# A nanobody against a helical face of adenosylmethionine decarboxylase

A valine stood out among the glutamates of one helix of the target, adenosylmethionine decarboxylase from Pseudomonadota, offering a nonpolar patch on a largely acidic surface. The binder was a nanobody. All structures and effects described here came from computation, and none was measured experimentally.

Target sequence: MNGLHLIADLYGCRAASPVLIDCEHLETLCVEECRDAGLTPLGAYFYQFRDENGAPAGVTGTVVLAESHLAIHTWPETGDVTLDVYVCNFSRDNGDCARQVYARVIAALNPSERVEHEVTRGRLPVEA

Starting nanobody: QVQLQESGGGLVQAGGSLRLSCAASGITISDAALAWYRQTPGKQRERIAIISVMGRTKYVDSVKGRFTISRDDAKNTMYLQMNSLIPEDTAVYYCNLSTYRSRRYLEFWGRGTQVTVSS

Predicted starting complex, target first:
């Protein structure tokens, strides 16, 4: 197993659409960017948090990809977002696709500050 | 140029059924989120049914179990099957298509079709 995991903590996000608040908008953004990058969404689930008055309070969601996933969580009250994009058994091509999704979702969220990590995951087979 | 054209509205007795259609031209519906909204005079337009970009359907409580949203990608058309209609369902019904591309939100609306449910 050899995977590429792109991780971001985003602050002060100023998206032009209600992607931090409305689960359907965030799902559309995430799924369409995965498709545009050449990854294959197999399913998605985006949950709508609500406050004590029933108003939208944020979203947590995942896109299941053929060899990977995207996960995202939003706090619209602060503009904070956590994002991760993971592809396992990656080739150069799907690694580039993952980087494209990651970069484009972050651009659409328009953060004022970001903290990013890139991790290579897993253990390669040892050849005798 | 993108157009959404609703059809299938009209007058129906309470307890009856209607099927609304929304034909799209100038854009494909297969990768978009699709929704139906309705509006009564003096009220804000309400999203009542949606098919998400991955095909999951959701409904507001007032129509759950009675209305069914669907799509036919080969005909580039979405539908709203409306059963067990009540006078409170009287409204102008609008179809809606939305998608994202490269940080651009694209959204299109139909002109609306009147549904009138008589008691």
């Amino acid at each position: 197993m050899n995977g590429l995991h792109l991780i971001a903590d985003l602050y002060g996000c100023r998206a032009a659409s209600p992607v931090l608040i409305d689960c359907e908008h965030l799902e559309t953004l995430c799924v369409e960017e995965c498709r545009d990058a050449g990854l294959t969404p197999l399913g998605a689930y985006f949950y709508q948090f609500r406050d004590e008055n029933g108003a939208p309070a944020g979203v947590t969601g995942t896109v299941v990809l053929a060899e990977s996933h995207l996960a995202i969580h939003t706090w619209p009250e602060t503009g904070d977002v956590t994002l991760d994009v993971y592809v396992c058994n990656f080739s150069r091509d799907n690694g580039d696709c993952a980087r494209q999704v990651y970069a484009r979702v972050i651009a659409a969220l328009n953060p004022s500050e970001r903290v990013e990590h890139e991790v290579t995951r897993g253990r390669l087979p040892v050849e005798a | 140029q993108v157009q959404l054209q609703e059809s299938g509205g009209g007058l129906v007795q309470a307890g009856g059924s209607l099927r609304l259609s929304c034909a799209a031209s100038g854009i494909t519906i297969s990768d978009a989120a699709l929704a139906w909204y309705r509006q009564t005079p003096g009220k804000q337009r309400e999203r009542i049914a949606i098919i998400s970009v991955m095909g999951r359907t959701k409904y507001v409580d007032s129509v759950k179990g009675r209305f069914t949203i669907s799509r036919d990608d080969a005909k580039n058309t979405m539908y709203l099957q409306m059963n067990s209609l009540i006078p409170e369902d009287t409204a102008v019904y609008y179809c809606n298509l939305s998608t994202y591309r490269s940080r651009r939100y694209l959204e299109f609306w139909g002109r609306g079709t009147q549904v009138t449910v008589s008691s």

Numbering runs sequentially along each chain, without an antibody scheme. The valine, target V31, lay against V53 and M54 of the binder's CDR2. Binder D31, R47, R56 and K58 formed salt bridges with target R35, D22, E27 and E24, respectively. CDR3 contributed Y100, S102, R103 and Y105. This design was the first running best.

## The CDR2 tip and CDR3

V53Y/Y100N was predicted to bind more weakly. Binder V53 had rested on target E27 and V31, while Y100 had hydrogen-bonded to target S17 and covered T28 and L29. The variant could not be placed reliably. Crowding at 53 or loss of the aromatic surface at 100 could have been responsible.

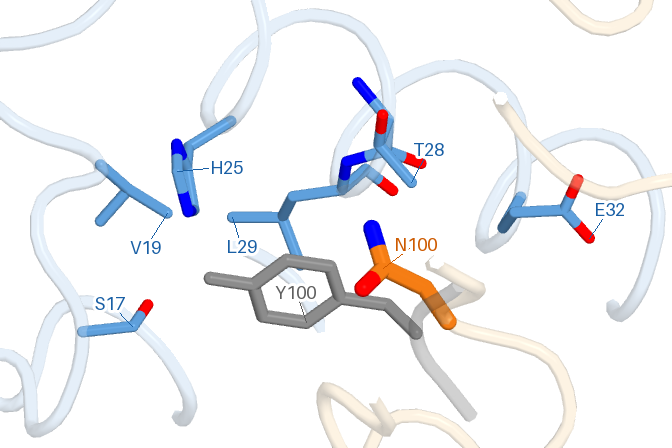
Y100N laid onto the earlier pose near target S17, T28 and L29, with the old side chain gray, the new one orange and target residues blue. Here and below, any dashes link polar atoms that lie close in one sampled model; some don't hold up in repeat predictions, and the text doesn't count them.

R103H/Y105R weakened predicted binding. In CDR3, R103 had leaned on target A107 and A108, and Y105 had packed against and hydrogen-bonded to target H25. No dependable pose emerged to show what replaced these contacts.

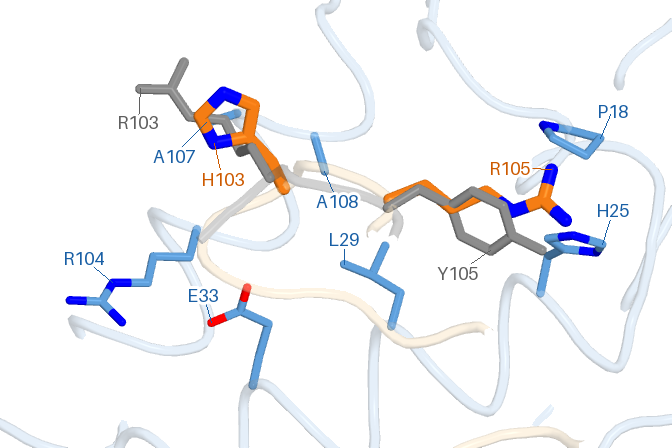
R103H/Y105R beside target H25, E33, A107 and A108.

With M54F, the model predicted weaker binding. The methionine had lain across target V31, P41 and G43, where the helix meets a strand. The variant's placement was uncertain, but a rigid ring may follow that surface less easily than a flexible chain.

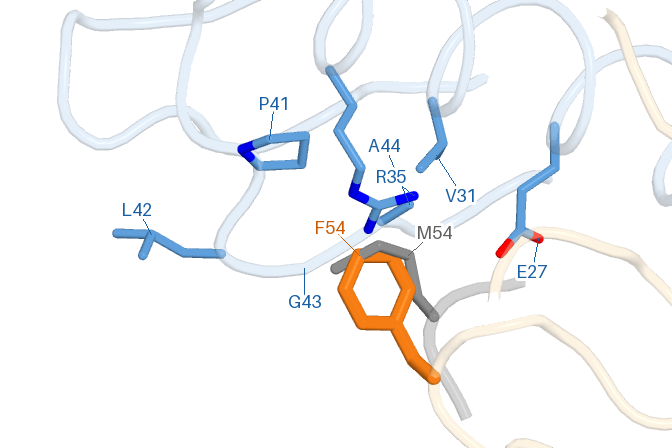
M54F beside target V31, P41 and G43.

V53R/Y100H was expected to bind more weakly than the running best, and gave no clear pose. It put a long, charged chain where valine had met target E27 and V31, and a smaller, more polar ring where tyrosine had covered target T28 and L29. Either could have spoiled the packing.

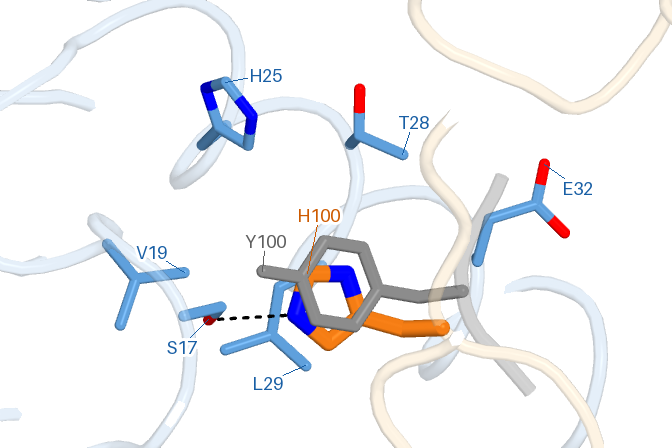
Y100H near target S17, T28 and L29.

For M54I/S102Y, the prediction was weaker binding, with the arrangement unresolved. Isoleucine remained hydrophobic, but its branching may have fitted poorly by target V31 and P41. Binder S102 had made a backbone hydrogen bond to target E33, which a bulky tyrosine might have disturbed.

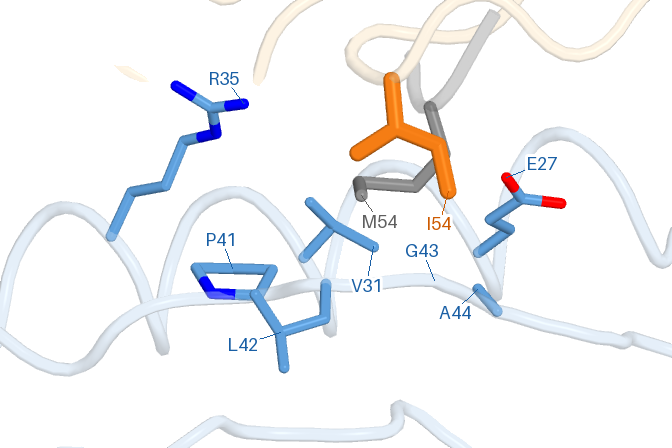
M54I near target V31, P41 and G43.

V53F was predicted to bind more weakly. Although it yielded no trustworthy pose, this single substitution suggested that hydrophobicity alone was insufficient at binder position 53. The space against target E27 and V31 probably suited something compact.

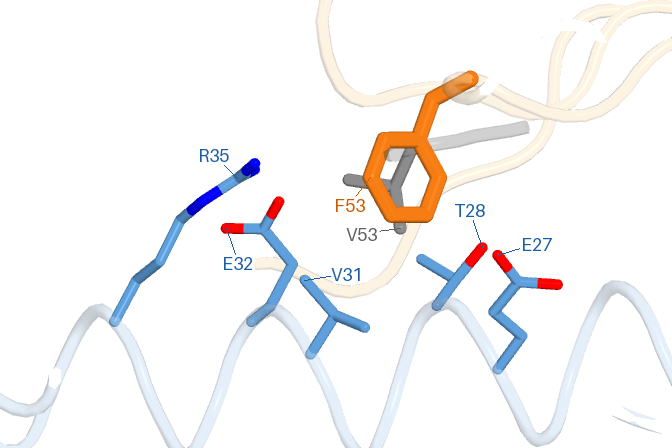
V53F beside target E27, T28 and V31.

V53Y/M54W gave weaker computed binding and no settled pose. Two large rings replaced the neighbouring binder side chains that had shared target V31, plausibly overfilling that patch. The starting design remained the running best.

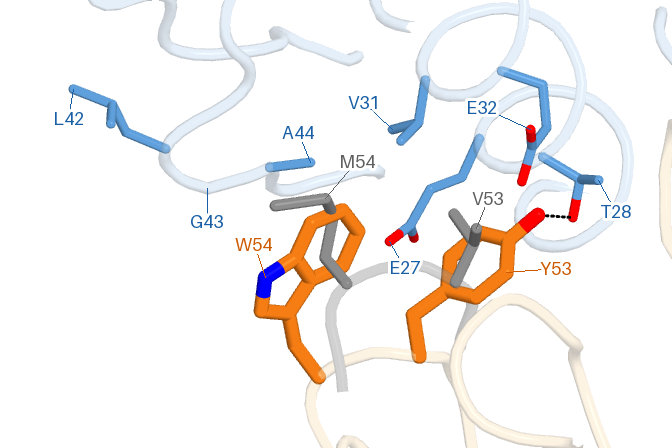
V53Y/M54W near target E27, V31 and G43.

R103H/Y105H was predicted to bind far more tightly and became the running best. Binder H103 kept the packing on target A107 and A108, adding contact with R104 and a backbone hydrogen bond to E33. Binder H105 rested on target S17, whereas the tyrosine had engaged H25.

Removing a positive charge beside target R104 may have helped, but R103H had also been present in R103H/Y105R. The two variants differed only at 105, so with H103 in place, histidine was clearly preferred to arginine there. How the gain over the start divided between the two substitutions remained unknown.

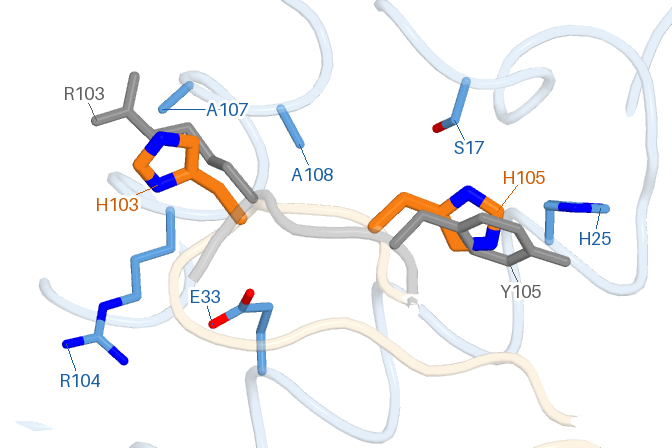
R103H/Y105H with target S17, H25, E33, R104, A107 and A108.

## Loop shape along the acidic helix

M54H/H103P was predicted to bind far more weakly than the new running best, and lacked a reliable pose. A polar ring replaced the methionine on target V31 and P41. Proline, which restricts the backbone and has no amide hydrogen, may also have disrupted the bond from binder position 103 to target E33.

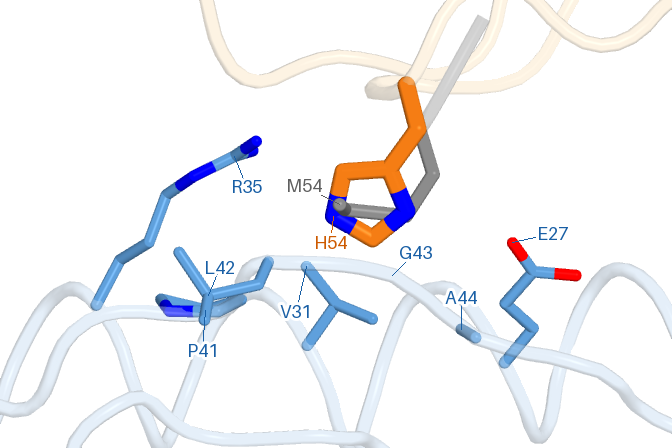
M54H laid onto the earlier pose by target V31, P41 and G43.

S52F made predicted binding much weaker. In the running best, this CDR2 serine only grazed target E24 and E27. The variant could not be positioned with confidence, but a large nonpolar ring would plausibly sit badly beside two carboxylates.

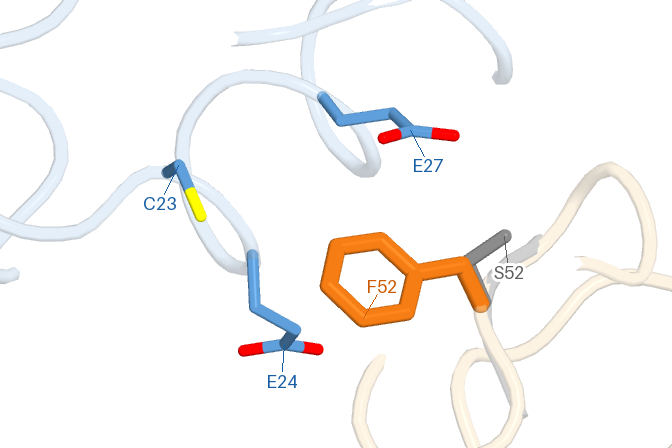
S52F beside target C23, E24 and E27.

S52G/S102P was expected to bind far more weakly, and its pose was undetermined. Glycine may have loosened CDR2 near target E24 and E27, while proline may have distorted the CDR3 backbone that bonded to target E33. The two effects could not be separated.

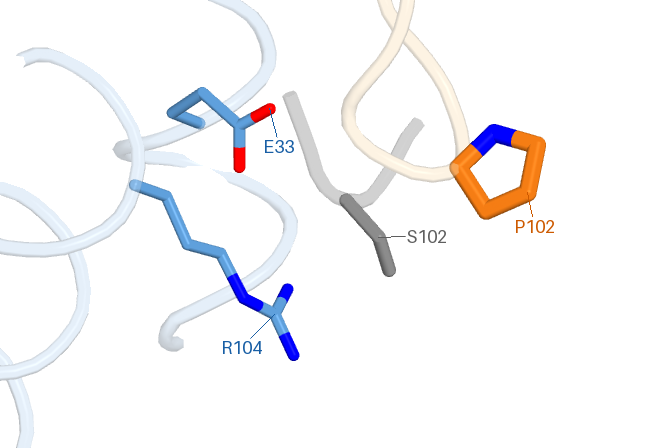
S102P laid onto the earlier pose near target E33 and R104.

For V53Y alone, the calculation indicated much weaker binding. The valine had nestled among target E27, T28, V31 and E32. The nanobody now adopted a different pose, with Y53 against target W75, E77 and T78 and hydrogen-bonded to E77. The move suggested that tyrosine did not fit the original site, in keeping with the other large residues tried at 53.

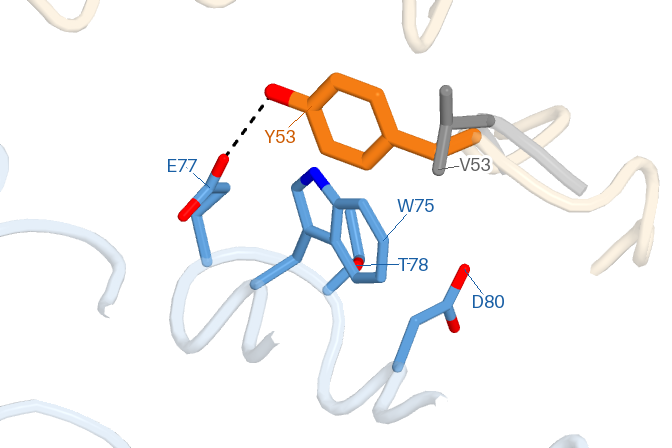
V53Y near target W75, E77 and T78, with the old binder laid onto the new pose.

## Charged side chains of CDR2 and CDR3

R56Q/K58R was predicted to bind far more tightly, and both substitutions entered the running best. Binder R56 had by then only brushed target A44, and Q56 made no lasting contact. R58 preserved the lysine's packing and salt bridge with target E24 and added a bridge to E27.

Arginine's broad guanidinium group can span neighbouring carboxylates, which offered a likely explanation. Removing a little-used charge at 56 might also have contributed, since neither substitution was tried alone.

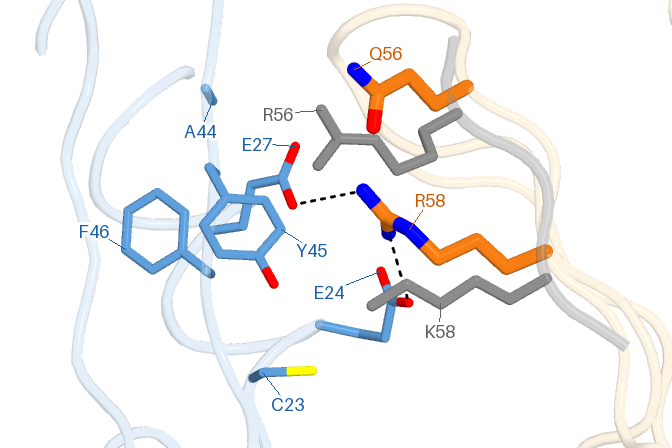
R56Q/K58R with target E24, E27 and A44.

E107L led to far weaker predicted binding and no convincing pose. This CDR3 glutamate had made only marginal contact with target H25, so its contacts did not explain the size of the loss.

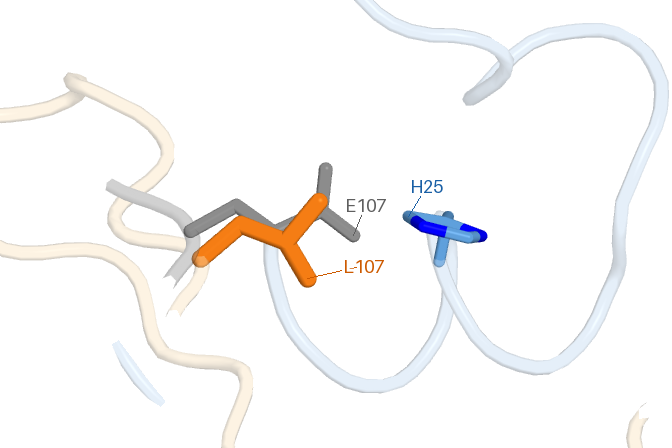
Binder substitution E107L beside target H25.

S52F/H103R was computed to bind much more weakly, with its placement left uncertain. Arginine replaced the histidine that had engaged target E33, R104, A107 and A108. However, S52F, next to target E24 and E27, had already been very costly alone and might have sufficed here.

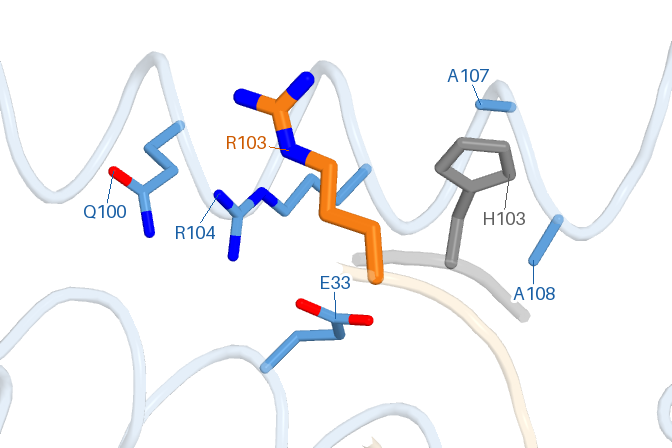
H103R laid onto the earlier pose near target E33, R104, A107 and A108.

H103R/E107L was predicted to bind more weakly. Neither new residue held a steady contact, so the interactions of binder H103 with target E33, R104, A107 and A108 disappeared. CDR2 changed too: V53 lost its contacts with target E32 and R35, and R58 its packing on target E24. Meanwhile, binder S52 and the M54 backbone gained hydrogen bonds to target E27, and M54 reached target A44.

The loss was smaller than with E107L alone, a difference the contacts did not clearly explain, so it could not simply be assigned to H103R.

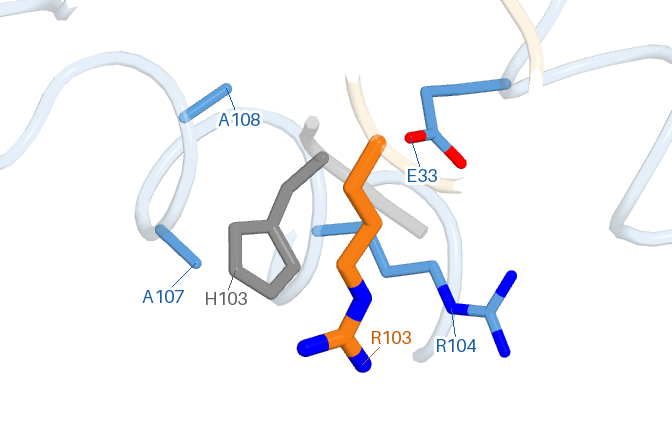
H103R beside target E33, R104, A107 and A108.

## CDR1 and CDR2 over the middle of the helix

A33P tightened predicted binding and was carried into the running best. The CDR1 alanine had scarcely reached target T28, whereas proline packed against it. Hydrogen bonds also appeared from binder T99 to target E32 and from binder S102 to target R104. The ring probably filled a small gap, and its rigidity may have helped position the adjacent CDR3.

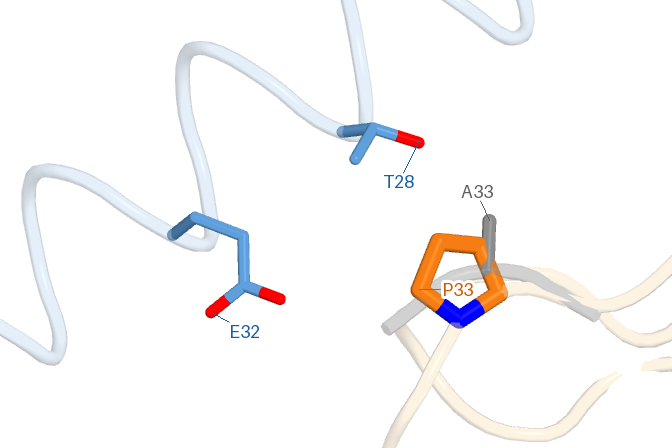
A33P beside target T28 and E32.

M54W was predicted to bind far more weakly, and no credible pose was found. As with phenylalanine, a bulky ring apparently could not reproduce the fit of methionine over target V31, P41 and G43.

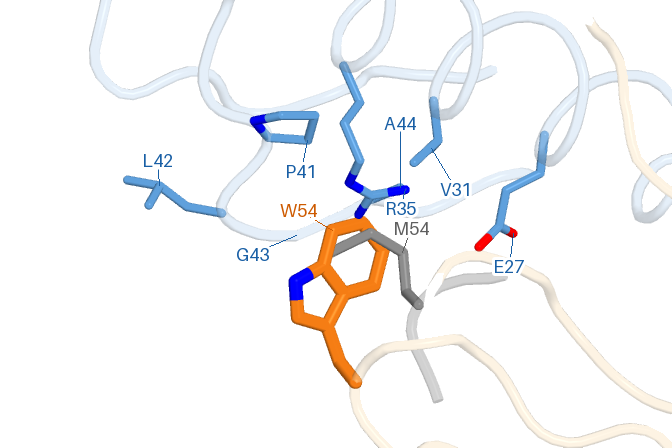
M54W near target V31, P41 and G43.

## The whole interface

The best design overall carried A33P/R56Q/K58R/R103H/Y105H. It was predicted to bind far more tightly than the start, with a confidently modelled interface.

Final nanobody: QVQLQESGGGLVQAGGSLRLSCAASGITISDAPLAWYRQTPGKQRERIAIISVMGQTRYVDSVKGRFTISRDDAKNTMYLQMNSLIPEDTAVYYCNLSTYRSHRHLEFWGRGTQVTVSS

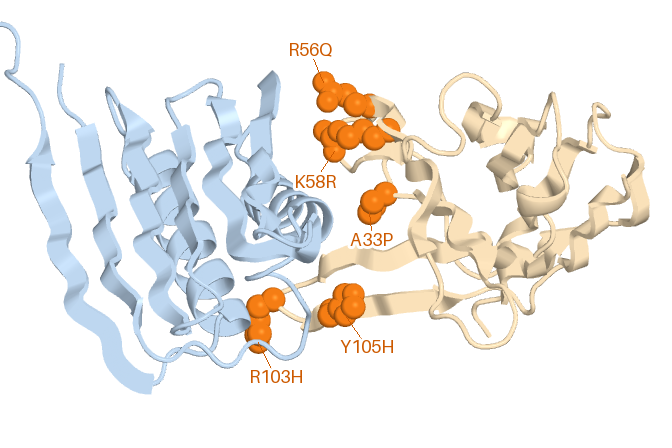
The final complex, with the target pale blue, the binder pale orange and the side chains that differ from the start as orange spheres.

The predictions favored modest nonpolar side chains at the centre of the site: compact V53 and flexible M54 around target V31, and P33 against target T28. On the acidic flank, they favored arginines, with framework R47 paired to target D22 and R58 spanning target E24 and E27, accompanied by a neutral Q56.

In CDR3, the preferred design kept aromatic Y100 over target S17, V19, H25, T28 and L29. It also had histidines at both 103 and 105, and backbone hydrogen bonds from binder positions 102 and 103 to target E33.

The predictions argued against aromatic rings at binder positions 52, 53 and 54, arginine at 105 and leucine at 107. Proline at 102 or 103 also looked unfavorable, though each was tried only alongside another substitution. Overall, they favored close fit and well-placed charge over added bulk, even at positions that hardly touched the target.